The target was the rRNA maturation RNase YbeY from the Parcubacteria group.

Target sequence: MTEAKKLKETKKFVERVLGILKKRNETVDVYFVNDKEMKQMYGKATNVLAYSEPEDVPHPETRKKFLGEIYLNPGYIKKRGEDIEYLAMHGLLHLLGYNHEKRKDRMRMEIMEEWALKNVRTKS

Starting minibinder sequence: SREREIAELRRQIQAAEVRKEIAKRNSELRREEGDPDADAEFARIKAYLDRKLAILRAELRAVERQ

A model of the two together, with the target as the first chain:
């Protein structure tokens, strides 16, 4: 599978997660990057980065609310045996306002991640 | 410290520059695949990042003059 096709499939997965979460008027940009690009952005290679987009940026091309951007490093993810769809969803939940600071939010986030992965994957 | 502030601004400038290049590369791939939204979405993210870069560069110059 080409990187471009895998990126398109990952974007579709993210859109399906948004649908399951009843956030159909919201969207994100998803990009694949390599270690070099991620080091240039973040200072080291890692698996996923998410950047929130300010609300005051004009979006004349769509009526959807852009939440921001998710950057995934598929080479890094593969080398560590990690799950790219899980990481894409993890980044999405951060952009939706979930965080790890409170134990309740952390547990809810993990439950939603497992539920969404199960539901999206069994329907595809 | 002033040195830490300068270093942080430079990291943010570099990150925003790299994000623009990634968005440009992504837009080119999407256009090749016939995605009708590619140009408009790139224009949107480019405009945001160019504004952010202008602000960051102005802040960096101001800190360097202190």
């Amino acid at each position: 599978m080409t990187e471009a096709k895998k990126l398109k499939e990952t974007k579709k997965f993210v859109e399906r997660v948004l649908g399951i979460l009843k956030k159909r008027n919201e969207t994100v940009d998803v990009y694949f990057v390599n270690d070099k690009e991620m080091k240039q952005m973040y200072g080291k290679a890692t698996n996923v980065l998410a950047y929130s987009e300010p609300e005051d940026v004009p979006h004349p091309e769509t009526r959807k609310k852009f939440l921001g951007e998710i950057y995934l490093n598929p080479g890094y993810i593969k080398k560590r045996g990690e799950d790219i769809e899980y990481l894409a969803m993890h980044g999405l939940l951060h952009l939706l306002g979930y965080n790890h600071e409170k134990r309740k939010d952390r547990m809810r986030m993990e439950i939603m991640e497992e539920w969404a992965l199960k539901n999206v994957r069994t329907k595809s | 410290s002033r040195e830490r502030e300068i270093a942080e601004l430079r990291r943010q400038i570099q990150a925003a520059e790299v994000r623009k290049e990634i968005a440009k590369r992504n837009s080119e791939l999407r256009r090749e695949e016939g995605d009708p939204d590619a140009d408009a979405e790139f224009a949107r993210i480019k405009a945001y990042l160019d504004r952010k870069l202008a602000i960051l560069r102005a802040e960096l110059r101001a800190v360097e003059r202190q």

All structures and effects on binding described here were computed, and none was measured.

## Round 1: position 48

Replacing Y with F at position 48, in the binder's second helix, was predicted to leave binding about the same. The ring still lay against target P54 and V57 and also reached E53, suggesting that the hydroxyl mattered little in this design. The starting design remained the running best.

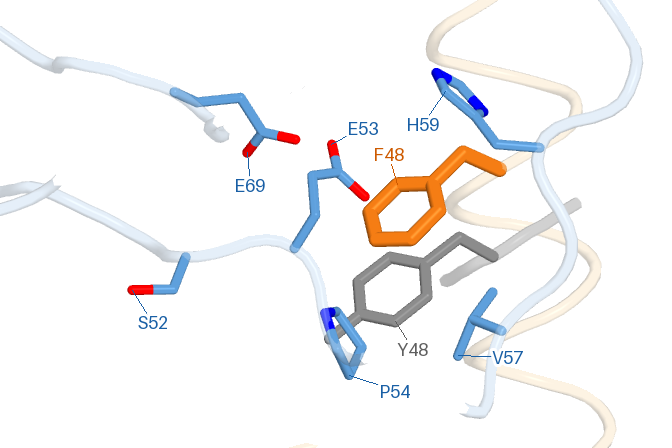
Y to F at position 48, with the old side chain in gray, the new one in orange and target residues, including E53, P54 and V57, in blue. Throughout, dashed lines are the polar contacts of just the one model drawn; the text goes by what most predictions agree on, which may be fewer bonds.

## Round 2: position 15

The variant with A to V at position 15, in the first helix, was predicted to bind far better and became the running best. Both residues touched target M41, but the larger valine probably fitted that flexible, nonpolar side chain more snugly. Farther along the helix, binder N26 gained a hydrogen bond to the backbone of target F32, and binder L29 reached target E3 and A4.

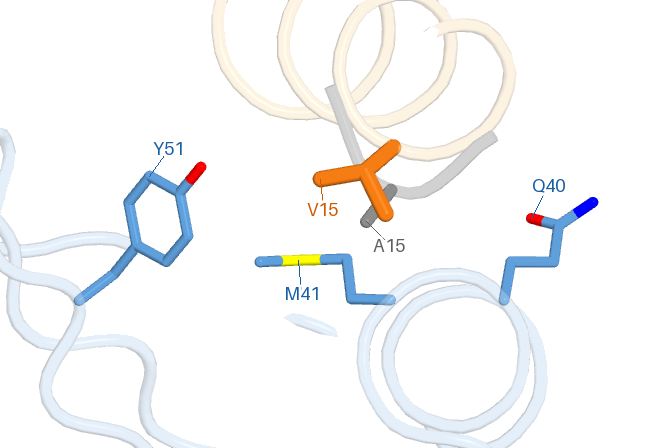
A to V at position 15, beside target Q40, M41 and Y51.

## Round 3: position 29

Modelling L to V at position 29, in the first helix, suggested much poorer binding, so leucine was retained. Leucine had spanned target E3, A4 and L7, whereas valine reached only A4. Binder E32 and E33 also lost contacts with the same target helix, so the shorter side chain may have loosened this end of the interface.

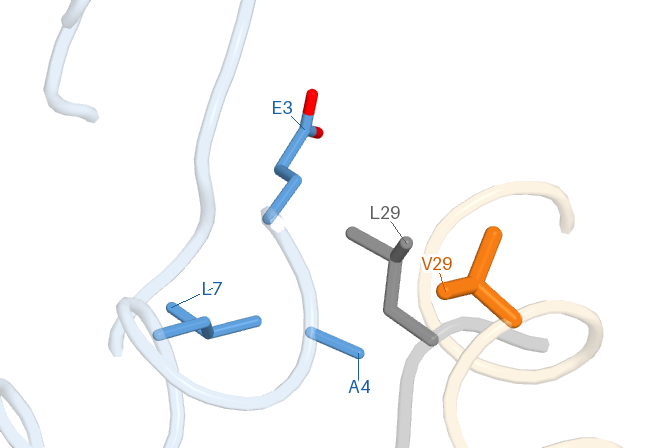
L to V at position 29, beside target E3, A4 and L7.

## Round 4: positions 41 and 48

Judged against the running best, E to F at position 41 with Y to H at position 48 conferred greatly diminished predicted binding, and both were discarded. In the second helix, F41 removed a like-charge pairing with target D29 and met target Y31, which looked favorable. H48 kept contact with target V57 but lacked the hydrogen bond that tyrosine now made to target E53. That loss may have contributed, although neither replacement was tested alone.

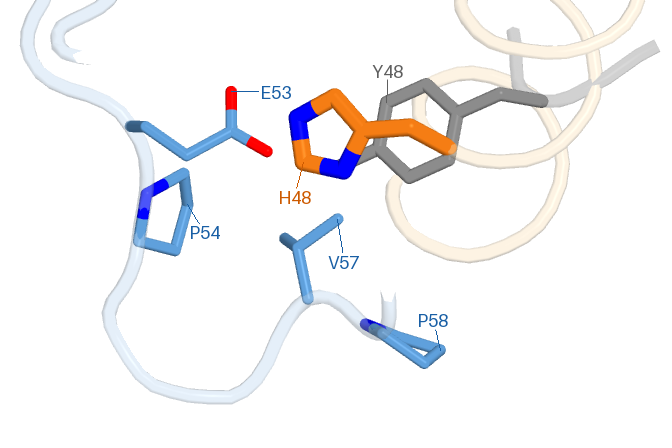
Y to H at position 48, beside target E53, P54, V57 and P58.

## Round 5: positions 22 and 23

Replacing I with Y at position 22 and A with S at position 23 was predicted to make binding much weaker, and neither was kept. The variant could not be placed reliably on the target. In the first helix, I22 had nestled among target Y31, V33, E37, M41 and Y71, with A23 beside Y31. Tyrosine was plausibly too bulky for that enclosed site, though the paired change left the cause uncertain.

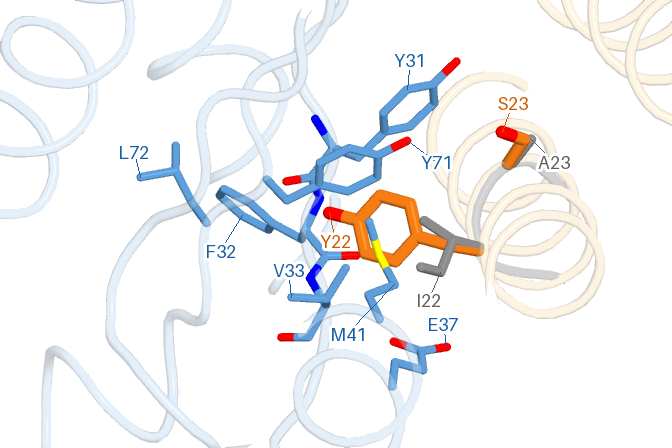
I to Y at position 22 and A to S at position 23, laid onto the earlier design's pose near target Y31, V33, E37, M41 and Y71.

## Round 6: position 15

The variant with V to S at position 15 was judged far worse in predicted binding, and valine stayed. Serine still touched target M41 and even formed a hydrogen bond to its backbone, but binder N26 lost its bond to target F32, and binder L29 lost target E3 and L7. As both alanine and serine fell well short of valine, nonpolar bulk appeared to be what this position needed.

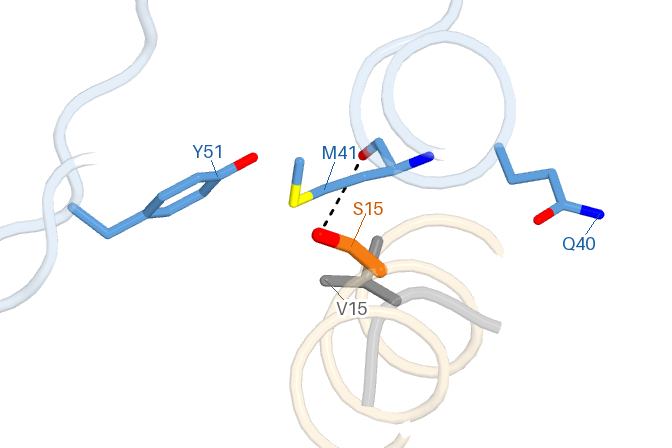
V to S at position 15, beside target Q40, M41 and Y51.

## Round 7: positions 30 and 49

Modelling R to L at position 30 with L to F at position 49 suggested better binding, and the pair entered the running best. In the first helix, R30 had placed a positive charge near target K11, whereas leucine rested against target L7 and K8. In the second helix, L49 had made no consistent target contact, and phenylalanine only grazed target E69 and Y71. Trading repulsion for nonpolar contact was a plausible explanation, but the two contributions were not separated.

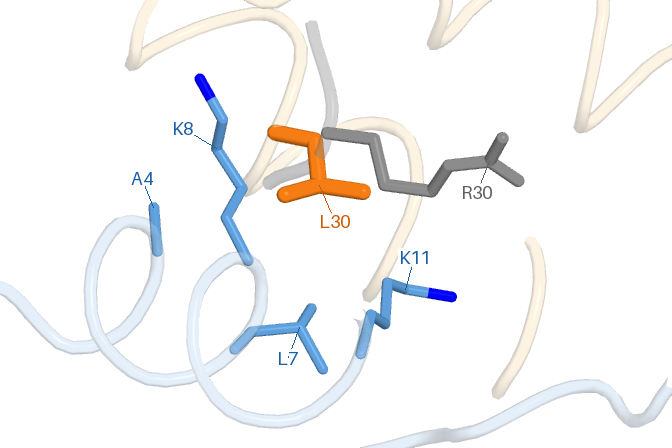
R to L at position 30, beside target A4, L7, K8 and K11.

## Round 8: positions 19 and 23

Relative to the running best, R to L at position 19 with A to S at position 23 conferred no clear change in predicted binding, and neither was adopted. In the first helix, R19 had formed salt bridges with target E53 and E69 and a hydrogen bond with Y71, while touching M41, Y51 and Y71. Leucine kept only the contacts with M41 and Y71, so the polar bonds seemed dispensable. Binder S23 still met target Y31, and its tolerance here pointed toward Y22 as the problem in round 5.

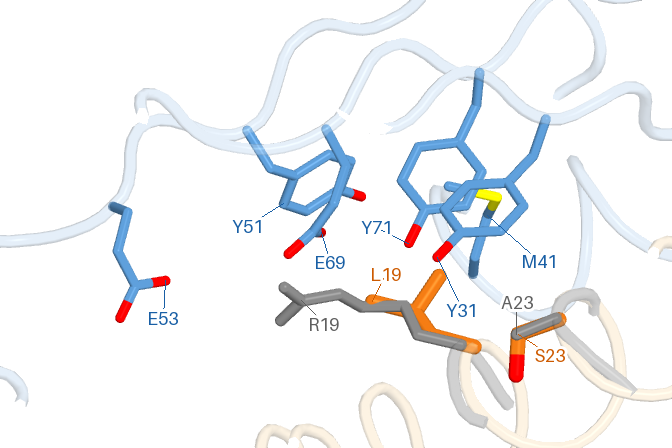
R to L at position 19 and A to S at position 23, beside target Y31, M41, Y51, E53, E69 and Y71.

## Round 9: position 22

Replacing I with V at position 22 was predicted to make binding neither stronger nor weaker, so isoleucine stayed. Valine lost target M41 but retained Y31, V33, E37 and Y71. The site apparently accepted a slightly smaller branched side chain.

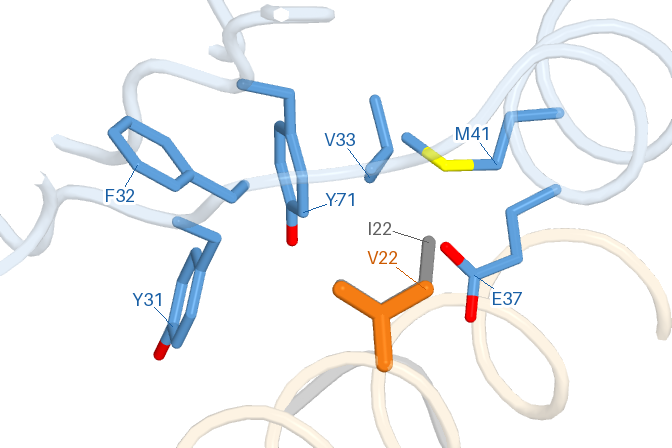
I to V at position 22, among target Y31, V33, E37, M41 and Y71.

## Round 10: position 19

The variant with R to M at position 19 was predicted to bind better and became the running best. Methionine gave up arginine's salt bridges and hydrogen bond but kept contact with target M41, Y51 and Y71, and binder I55 gained contact with target V57. Unlike leucine in round 8, methionine reached Y51. Its long, flexible chain probably suited this largely nonpolar patch while avoiding the cost of burying a charge.

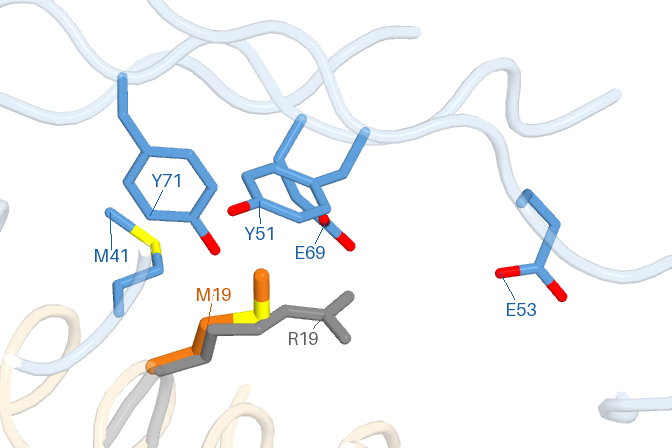
R to M at position 19, beside target M41, Y51, E53, E69 and Y71.

## Round 11: position 25

Modelling R to K at position 25, in the first helix, suggested essentially unchanged binding, and arginine was retained. Lysine preserved the salt bridge with target E37 but lost the hydrogen bond to the backbone of target F32. A positive charge seemed sufficient here.

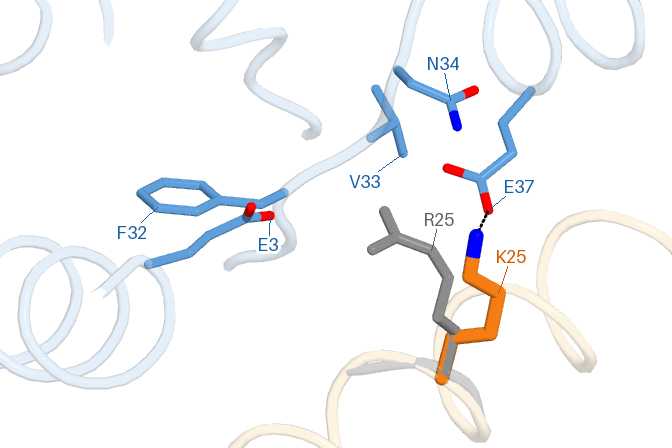
R to K at position 25, beside target F32, N34 and E37.

## Round 12: position 18

Judged against the running best, V to A at position 18 made little difference to predicted binding and was not carried forward. Valine, in the first helix, had leaned on target Q40, which alanine only brushed. This contact at the rim probably contributed little.

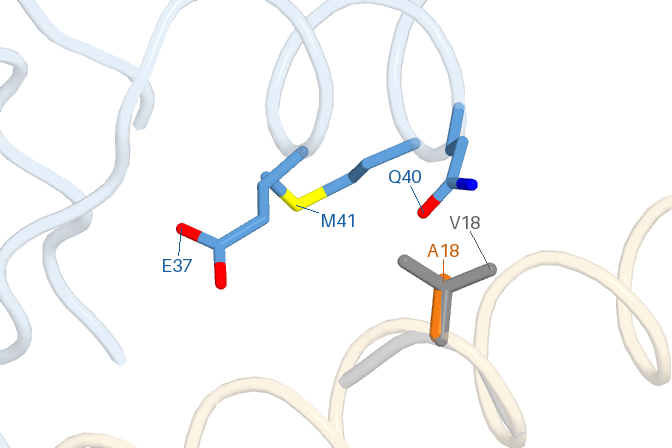
V to A at position 18, beside target E37, Q40 and M41.

## Round 13: position 44

Replacing R with K at position 44, in the second helix, left predicted binding about level, and arginine stayed. Lysine remained against target E61 but lost the salt bridge to target D29. That bridge appeared to be worth little, perhaps because water competes well for exposed charges.

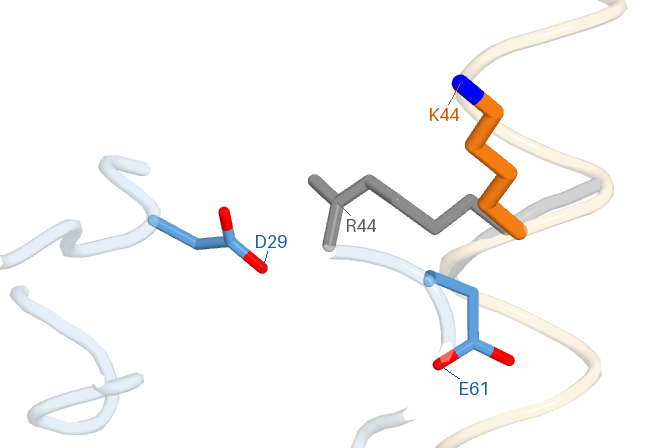
R to K at position 44, beside target D29 and E61.

## Round 14: positions 22 and 52

The variant with I to V at position 22 and K to H at position 52 was judged roughly equivalent in predicted binding, leaving the running best unchanged. Valine again lost target M41, which binder V18 now touched. In the second helix, histidine lay against target P54 and V57 as lysine had, suggesting that this loop did not require a positive charge at position 52.

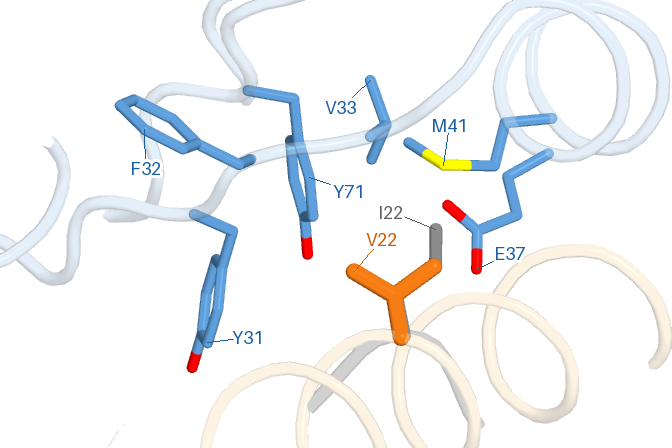
I to V at position 22, among target Y31, V33, E37, M41 and Y71.

## Round 15: position 26

Modelling N to D at position 26, in the first helix, suggested much poorer binding, and asparagine was kept. It had touched target L7 and Y31 and formed a hydrogen bond to the backbone of F32. Aspartate made no lasting target contact, and the binder shifted, bringing its R11 and Q12 against target Y51 while its I22 left target Y31 and V33. Aspartate probably failed to replace the amide as a hydrogen-bond donor and was costly to bury.

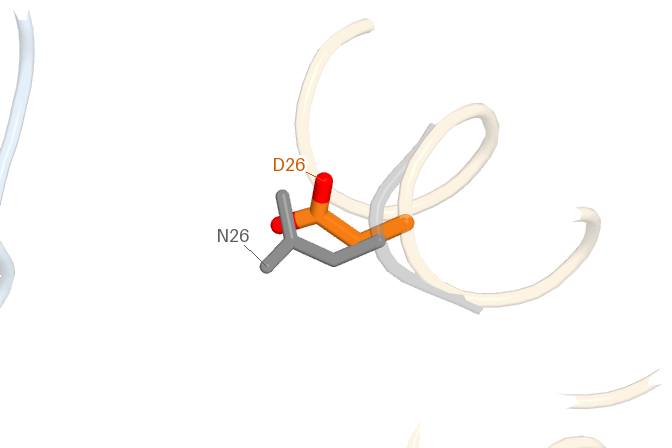
N to D at position 26, with the old binder laid onto the new pose and no target residue near enough to be drawn.

## Round 16: positions 29 and 30

Compared with the running best, L to K at position 29 with L to F at position 30 conferred greatly diminished predicted binding, and both were discarded. The leucines had covered target E3, L7 and K8, but neither new residue held a contact, and the binder shifted much as in round 15. Lysine may have been repelled by this lysine-rich target helix, or phenylalanine may have been too large.

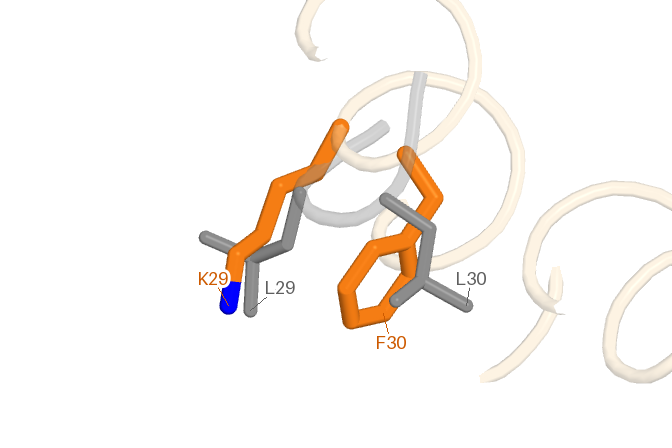
L to K at position 29 and L to F at position 30, with the old binder laid onto the new pose and no target residue near enough to be drawn.

## The final design

The best design overall came from round 10. It carried A to V at position 15, R to M at position 19, R to L at position 30 and L to F at position 49, and was predicted to bind far better than the start, with a confidently modelled interface.

Final sequence: SREREIAELRRQIQVAEVMKEIAKRNSELLREEGDPDADAEFARIKAYFDRKLAILRAELRAVERQ

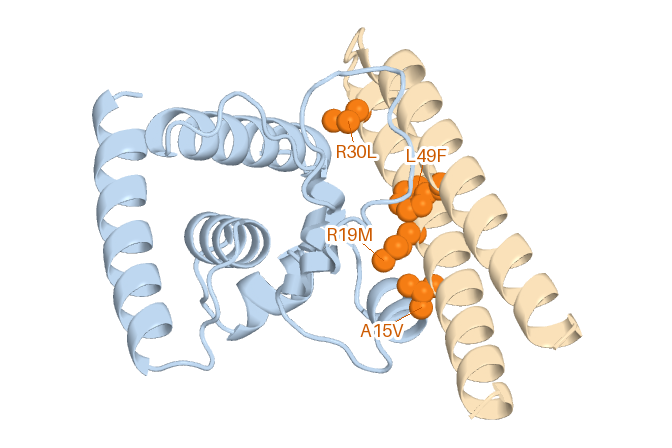
The final complex, with the target in pale blue, the binder in pale orange and the side chains that differ from the start as orange spheres.

## What the predictions favored

The binder's first helix appeared to carry the interface. The predictions favored medium-sized nonpolar side chains there: V15 against target M41, M19 across target M41, Y51 and Y71, and I or V at position 22 beside target Y31 and V33. They also favored the neutral amide of N26 at the target F32 backbone and L29 against the target's N-terminal helix, with L30 beside it supported only jointly with F49.

Conservative replacements were tolerated at binder positions 18, 25, 44 and 52, as was F for Y at position 48. The salt bridges of binder R19 and R44 seemed dispensable.

The predictions disfavored a small or polar residue at binder position 15, aspartate at 26 and shortening L29. On the less certain evidence of paired replacements, they also argued against a large ring at 22, F41 with H48, and K29 with F30.